Target, an Amphi-Trp domain-containing protein from Haloplanus: MPESPTPDDDRTTISDEDFAEEYHVSAAEAGKFLTAVGERLQAGDDVTLSGDDWELDFAYREPVELEVEHVGGADPELEIELELSAAGDSDSTPNIG

Starting binder, a nanobody (VHH): QVQLQESGGGLVQPGGSLRLSCAASGFTFSKYIMSWVRQAPGEGREWVSGISYGSAVIDYADSVKGRFTIARDNVKNTLYLLMDSLKSDDTAVYYCAKQDSLTFNFNSLNSQSWGQGTQVTVSS

The site on the target had a helical face, running from Glu29 to Arg40, beside a strand carrying Thr48, Leu49 and Ser50. In the starting nanobody, CDR2 lay against the helix, CDR3 met both helix and strand, and CDR1 reached the target's Arg40 and Asp45. Residues are numbered sequentially along each chain, without an antibody numbering scheme. All structures and binding outcomes here were computed, not measured.

Each mutant was compared with the best design up to that point, called the parent sequence. The first replacement, K31R, changed a CDR1 lysine that formed a salt bridge with target Asp45 and a backbone hydrogen bond with Arg40. When we introduced it, predicted binding held steady. Arg31 kept the hydrogen bond and still touched Asp45, but lost the salt bridge and lay near the like charge of Arg40. The salt bridge therefore seemed dispensable. Lys31 stayed.

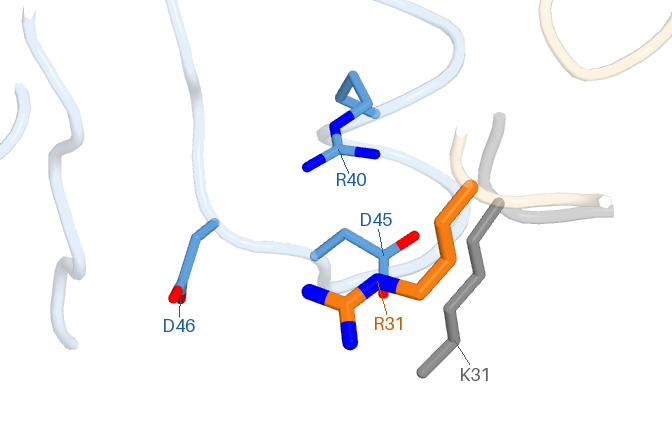
K31R beside target Arg40, Asp45 and Asp46, with the old side chain in gray, the new one in orange and target residues in blue. Dashes in these pictures mark polar contacts in a single prediction; the text counts only contacts that most of the models share.

D59R reversed the charge of a CDR2 aspartate that formed a salt bridge with target Lys32. The predicted outcome was a loss of affinity. No reliable pose emerged for this mutant, although repulsion between arginine and Lys32 was a plausible cause.

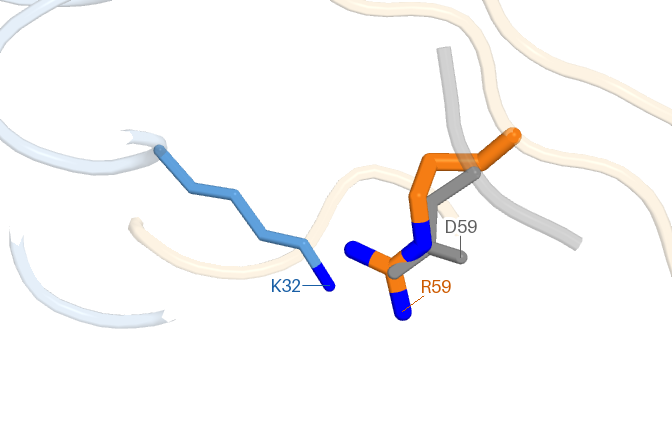
D59R beside target Lys32.

L102H altered a CDR3 leucine that rested against target Phe33 and Ala36 while its backbone paired with those of Thr48 and Ser50. Introducing it lowered predicted binding. The mutant could not be placed with confidence; the polar histidine ring probably suited this hydrophobic surface poorly.

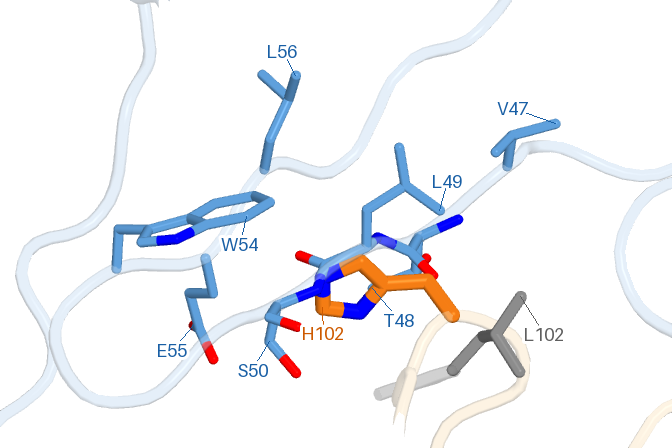
L102H laid onto the parent's pose, with target Val47 to Ser50 and Trp54 to Leu56.

A56H enlarged a CDR2 alanine that touched target Glu39 and gave it a backbone hydrogen bond. Following this replacement, the modelled complex was about equally stable. His56 kept both contacts and added a side-chain hydrogen bond to Glu39, which perhaps only repaid the cost of displacing water. Ala56 was retained.

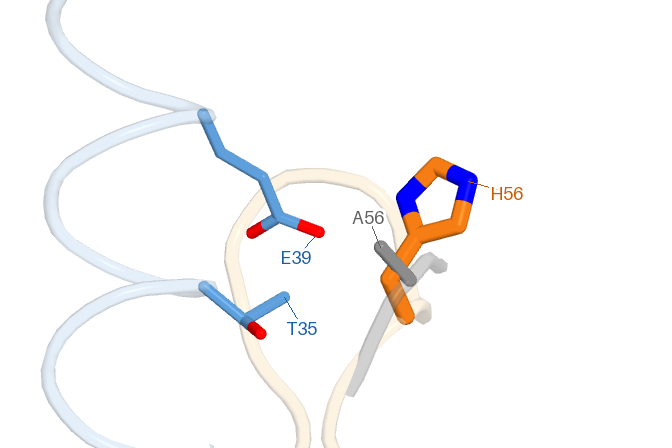
A56H beside target Thr35 and Glu39.

S101K replaced a CDR3 serine that lay against target Thr48 and hydrogen-bonded to Ser50. With lysine included, the binder was predicted to track the parent sequence closely. Lys101 simply leaned on Ser50, while binder Leu102 gained contact with target Leu49. The serine's hydrogen bond appeared replaceable, but the parent sequence stood.

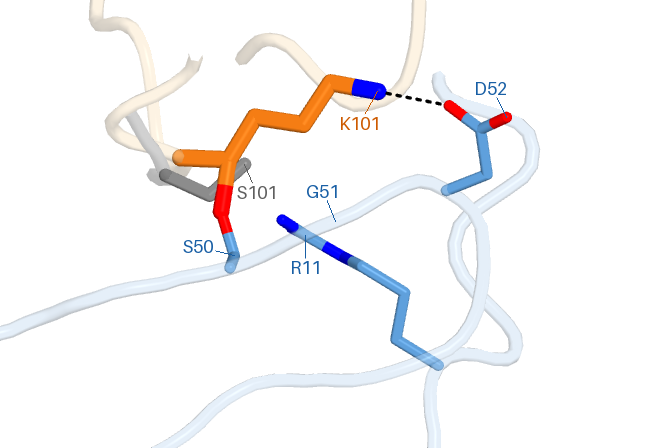
S101K, with the old binder laid onto the new pose, near target Arg11, Ser50, Gly51 and Asp52.

G54T added a side chain to a CDR2 glycine whose backbone hydrogen-bonded to target Glu39. With G54T, the binder was expected to bind more tightly. Thr54 kept that bond and added another through its hydroxyl. Elsewhere in the binder, Tyr53 lost its backbone bond to Glu39, and Leu102 reached target Leu49. A short hydrogen-bond donor held beside the carboxylate likely explained the gain, and G54T entered the parent sequence.

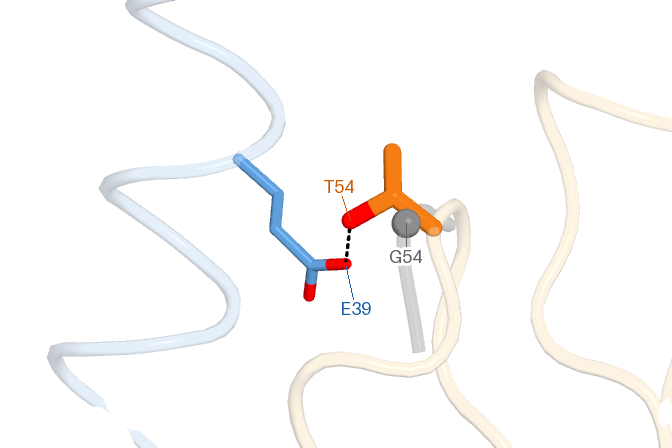
G54T beside target Glu39.

Y53A removed a CDR2 aromatic ring that lay across target Ala36, Glu39 and Arg40. When we introduced it, we saw looser predicted binding. Ala53 touched only Glu39, now with a backbone hydrogen bond. Among other shifts, binder Lys31 lost its bond to Arg40 and binder Leu102 left target Phe33. The ring probably both covered the helix and steadied neighbouring contacts.

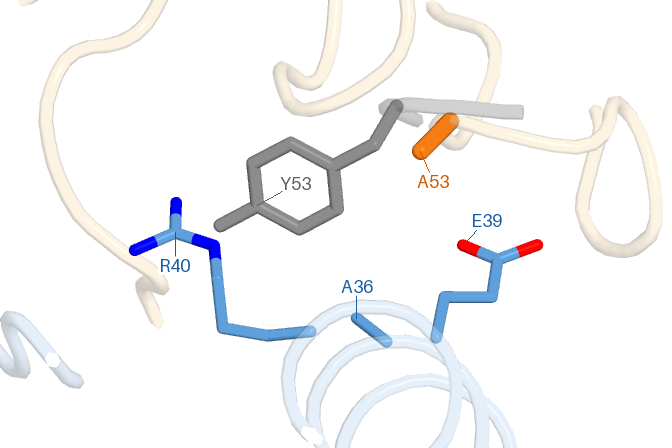
Y53A beside target Ala36, Glu39 and Arg40.

F104L exchanged a CDR3 phenylalanine that packed against target Tyr23 and Phe33. Here the prediction was essentially no change in affinity. Leu104 kept both partners and reached target Val25, while binder Trp114 met target Pro5. This hydrophobic patch apparently did not require an aromatic partner. The replacement was not carried forward.

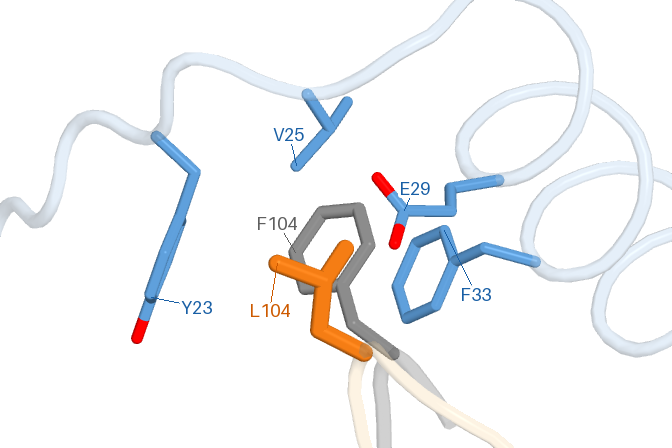
F104L beside target Tyr23, Val25, Glu29 and Phe33.

D59Q put a neutral amide in place of the binder aspartate paired with target Lys32. Introducing it reduced computed binding. Gln59 still touched Lys32 but could not form a salt bridge, and binder Thr103 lost contact with target Ser50. Since both neutralizing and reversing the charge were unfavorable, the negative charge itself probably mattered.

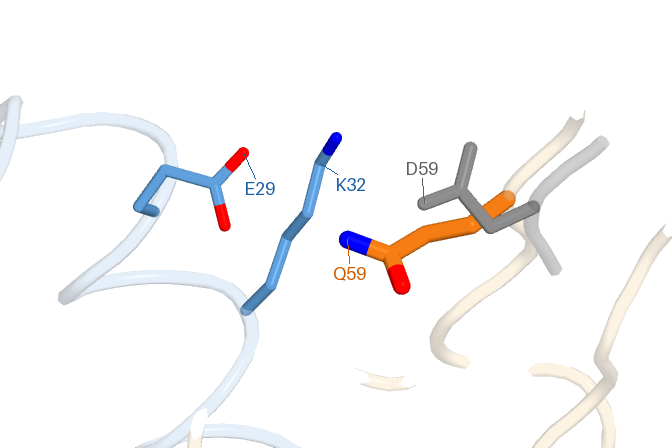
D59Q beside target Glu29 and Lys32.

F104I returned to the binder phenylalanine lying on target Tyr23 and Phe33. Following this replacement, the modelled complex was more stable. Ile104 had the same partners, and binder Asp59 now also packed against target Lys32. These contacts did not clearly explain why isoleucine helped where leucine had not; its β-branching may have favored an extended backbone beside the target strand. F104I joined G54T in the parent sequence.

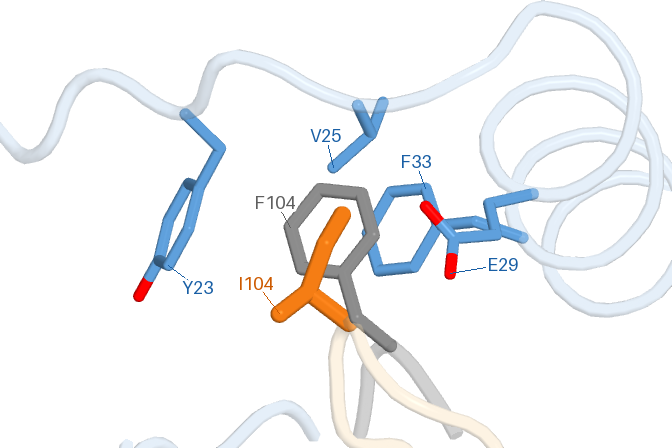
F104I beside target Tyr23, Val25, Glu29 and Phe33.

L102I moved the branch point of the binder leucine, which by now touched target Phe33, Ala36, Val37 and Leu49 and paired with the backbone of Thr48 and Ser50. As long as L102I was included, the binder was predicted to outbind the parent sequence by a wide margin. Ile102 kept all those contacts, while binder Ile104 gained a backbone-to-backbone hydrogen bond with Ser50 and packing against target Trp54. Isoleucine favors strand conformations, so it plausibly extended the pairing between CDR3 and the target. The gain came even though binder Thr103 left Ser50 and binder Asp59 approached the like charge of target Glu29. L102I was carried forward.

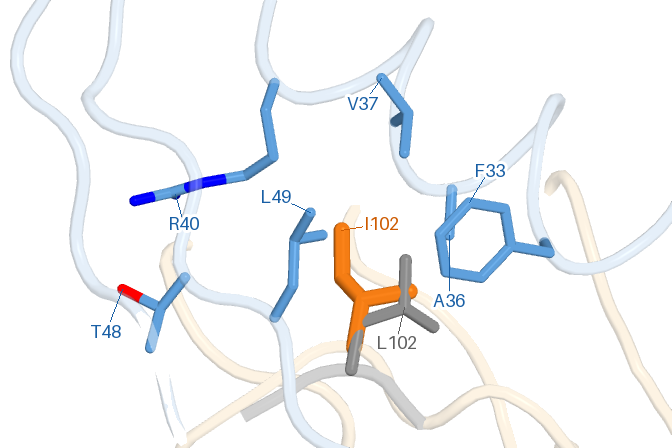
L102I among target Phe33, Ala36, Val37, Arg40, Thr48 and Leu49.

I102W put tryptophan in place of that isoleucine, seated between the target's helix and strand. With I102W, the binder was expected to bind far less tightly. Trp102 still met target Phe33, Ala36 and Ser50, but lost Val37, Leu49 and the backbone pairing with Thr48. Binder Ile104 also left target Trp54. The indole was probably too bulky to settle into the groove.

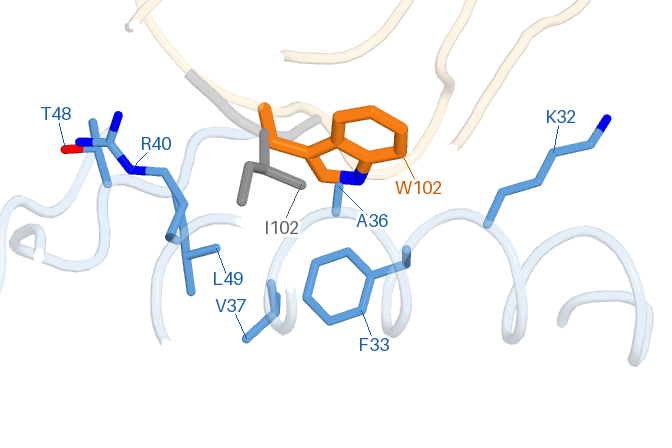
I102W among target Lys32, Phe33, Ala36, Val37, Arg40, Thr48 and Leu49.

S52I replaced a CDR2 serine that hydrogen-bonded to target Glu39. When we introduced it, predicted binding became much looser. Ile52 touched target Thr35, Ala36 and Glu39, but offered no hydrogen bond. Touching more residues evidently did not compensate, perhaps because a nonpolar group now crowded the carboxylate.

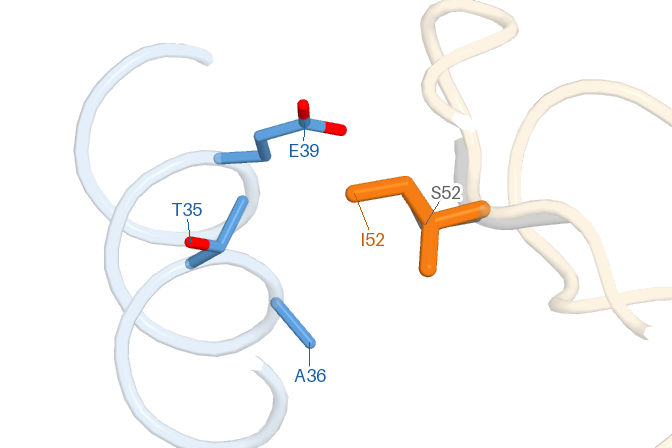
S52I beside target Thr35, Ala36 and Glu39.

D100N neutralized a CDR3 aspartate that only grazed target Thr48. Predicted affinity was about unchanged. Asn100 remained just as peripheral, and binder Lys31 lost its salt bridge with target Asp45, again suggesting that this pair contributed little. Asp100 stayed.

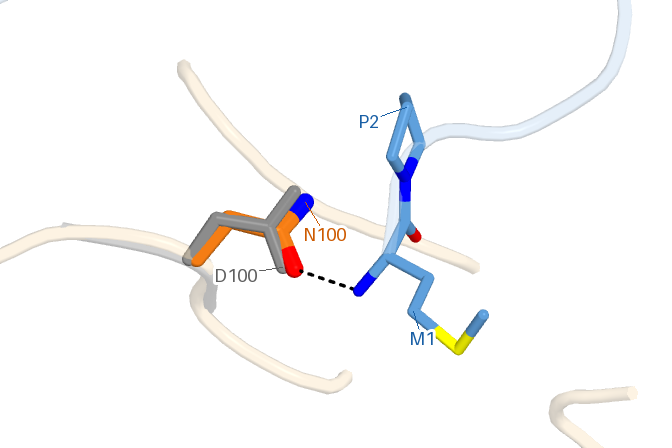
D100N with target Met1 and Pro2.

F106K changed a CDR3 phenylalanine whose backbone hydrogen-bonded to target Glu29. Introducing it sharply lowered predicted binding. Lys106 lacked that bond and sat near the positive charge of target Lys32. Binder Asn105 gained a hydrogen bond to target Asp52, but binder Tyr53 and Ile104 lost contact with target Ala36 and Trp54, respectively. Charge repulsion and a disturbed loop probably both contributed.

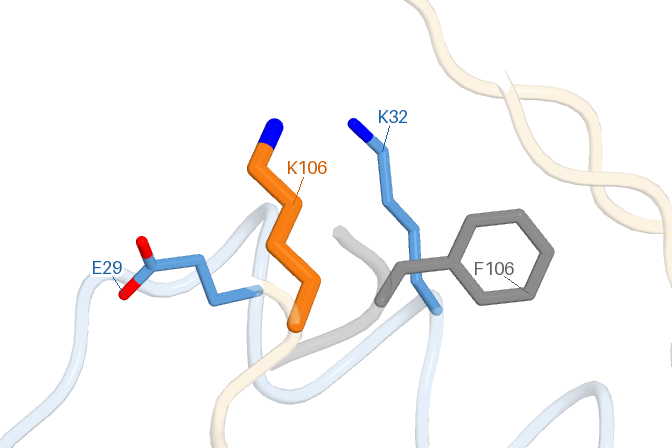
F106K beside target Glu29 and Lys32.

S52H revisited the binder serine bonded to target Glu39. Following this replacement, the complex was computed to be far less stable, and its geometry was too uncertain to assign contacts. Histidine can donate a hydrogen bond, so this result and S52I together suggested that the position also needed a small side chain.

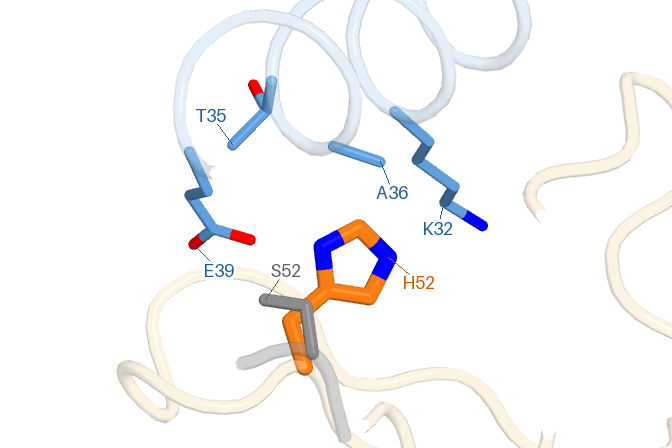
S52H with target Lys32, Thr35, Ala36 and Glu39.

F106N placed a neutral, polar residue where the binder's backbone bonded to target Glu29. With asparagine included, the binder was predicted to underperform the parent sequence. Asn106 made no lasting contact with the target. The phenylalanine ring may have held the loop in position for that bond, with lysine's charge explaining the larger loss in F106K.

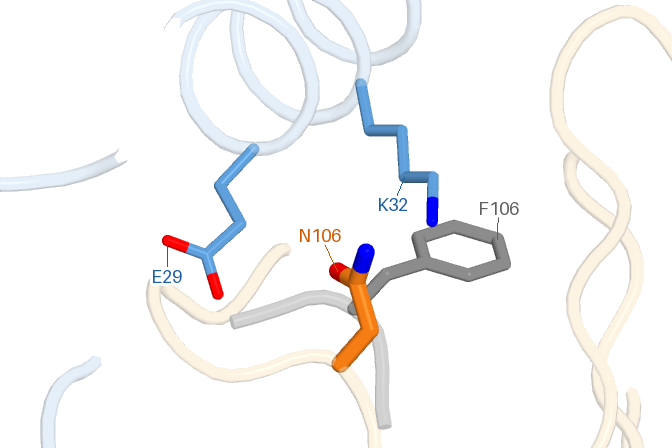
F106N with target Glu29 and Lys32.

S111N altered a CDR3 serine that hydrogen-bonded to target Arg11. With S111N, the binder was expected to bind about as tightly. Asn111 touched Arg11 without the hydrogen bond, suggesting that this bond to a target loop was worth little. Ser111 was retained.

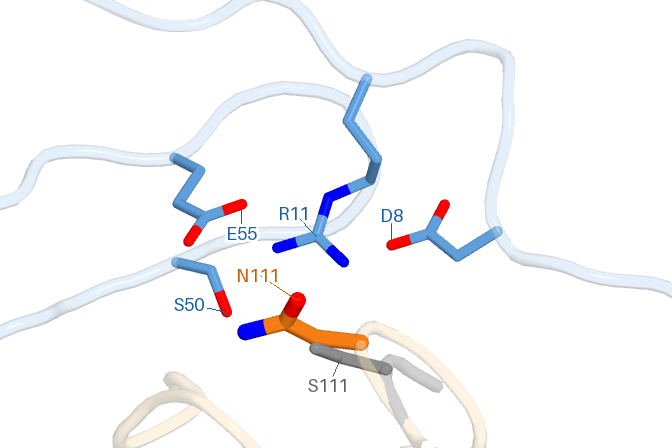
S111N with target Asp8, Arg11, Ser50 and Glu55.

A56R put a positive charge on the binder position whose alanine touched target Glu39. When we introduced it, we saw looser predicted binding. Arg56 lay against Glu39 without forming a salt bridge. The contacts did not explain the loss, and histidine had been tolerated here in an earlier parent sequence, so the position did not simply demand a small residue.

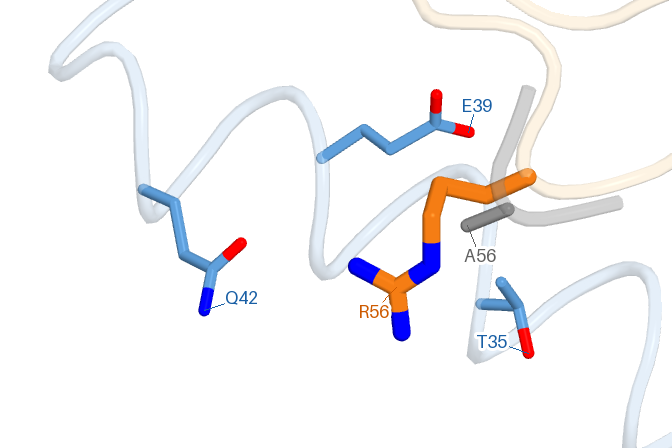
A56R beside target Thr35, Glu39 and Gln42.

The best design overall carried G54T, L102I and F104I. It was predicted to bind far better than the starting nanobody, and its interface was modelled with confidence.

Final sequence: QVQLQESGGGLVQPGGSLRLSCAASGFTFSKYIMSWVRQAPGEGREWVSGISYTSAVIDYADSVKGRFTIARDNVKNTLYLLMDSLKSDDTAVYYCAKQDSITINFNSLNSQSWGQGTQVTVSS

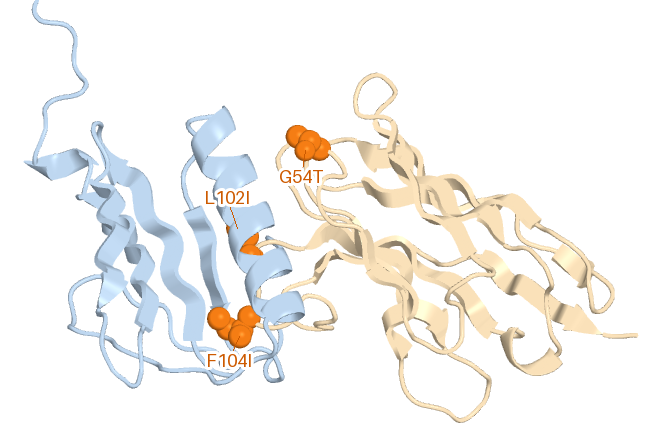
The whole final complex, with the target in pale blue, the binder in pale orange and the side chains that differ from the start as orange spheres.

The predictions favored a binder that paired its CDR3 backbone with target Thr48 and Ser50 while covering the hydrophobic surface around Phe33. Isoleucine served best at binder positions 102 and 104, and phenylalanine was preferred at 106. In CDR2, they favored the small hydroxyl-bearing Ser52 and Thr54 around target Glu39, the Tyr53 ring across the helix, and a negative charge at 59 facing target Lys32. Binder positions 31, 100, 101 and 111 each tolerated the one replacement tried. The predictions argued against larger residues at 52, alanine at 53, arginine at 56, loss of the acid at 59, histidine or tryptophan at 102, and polar or, especially, positively charged residues at 106.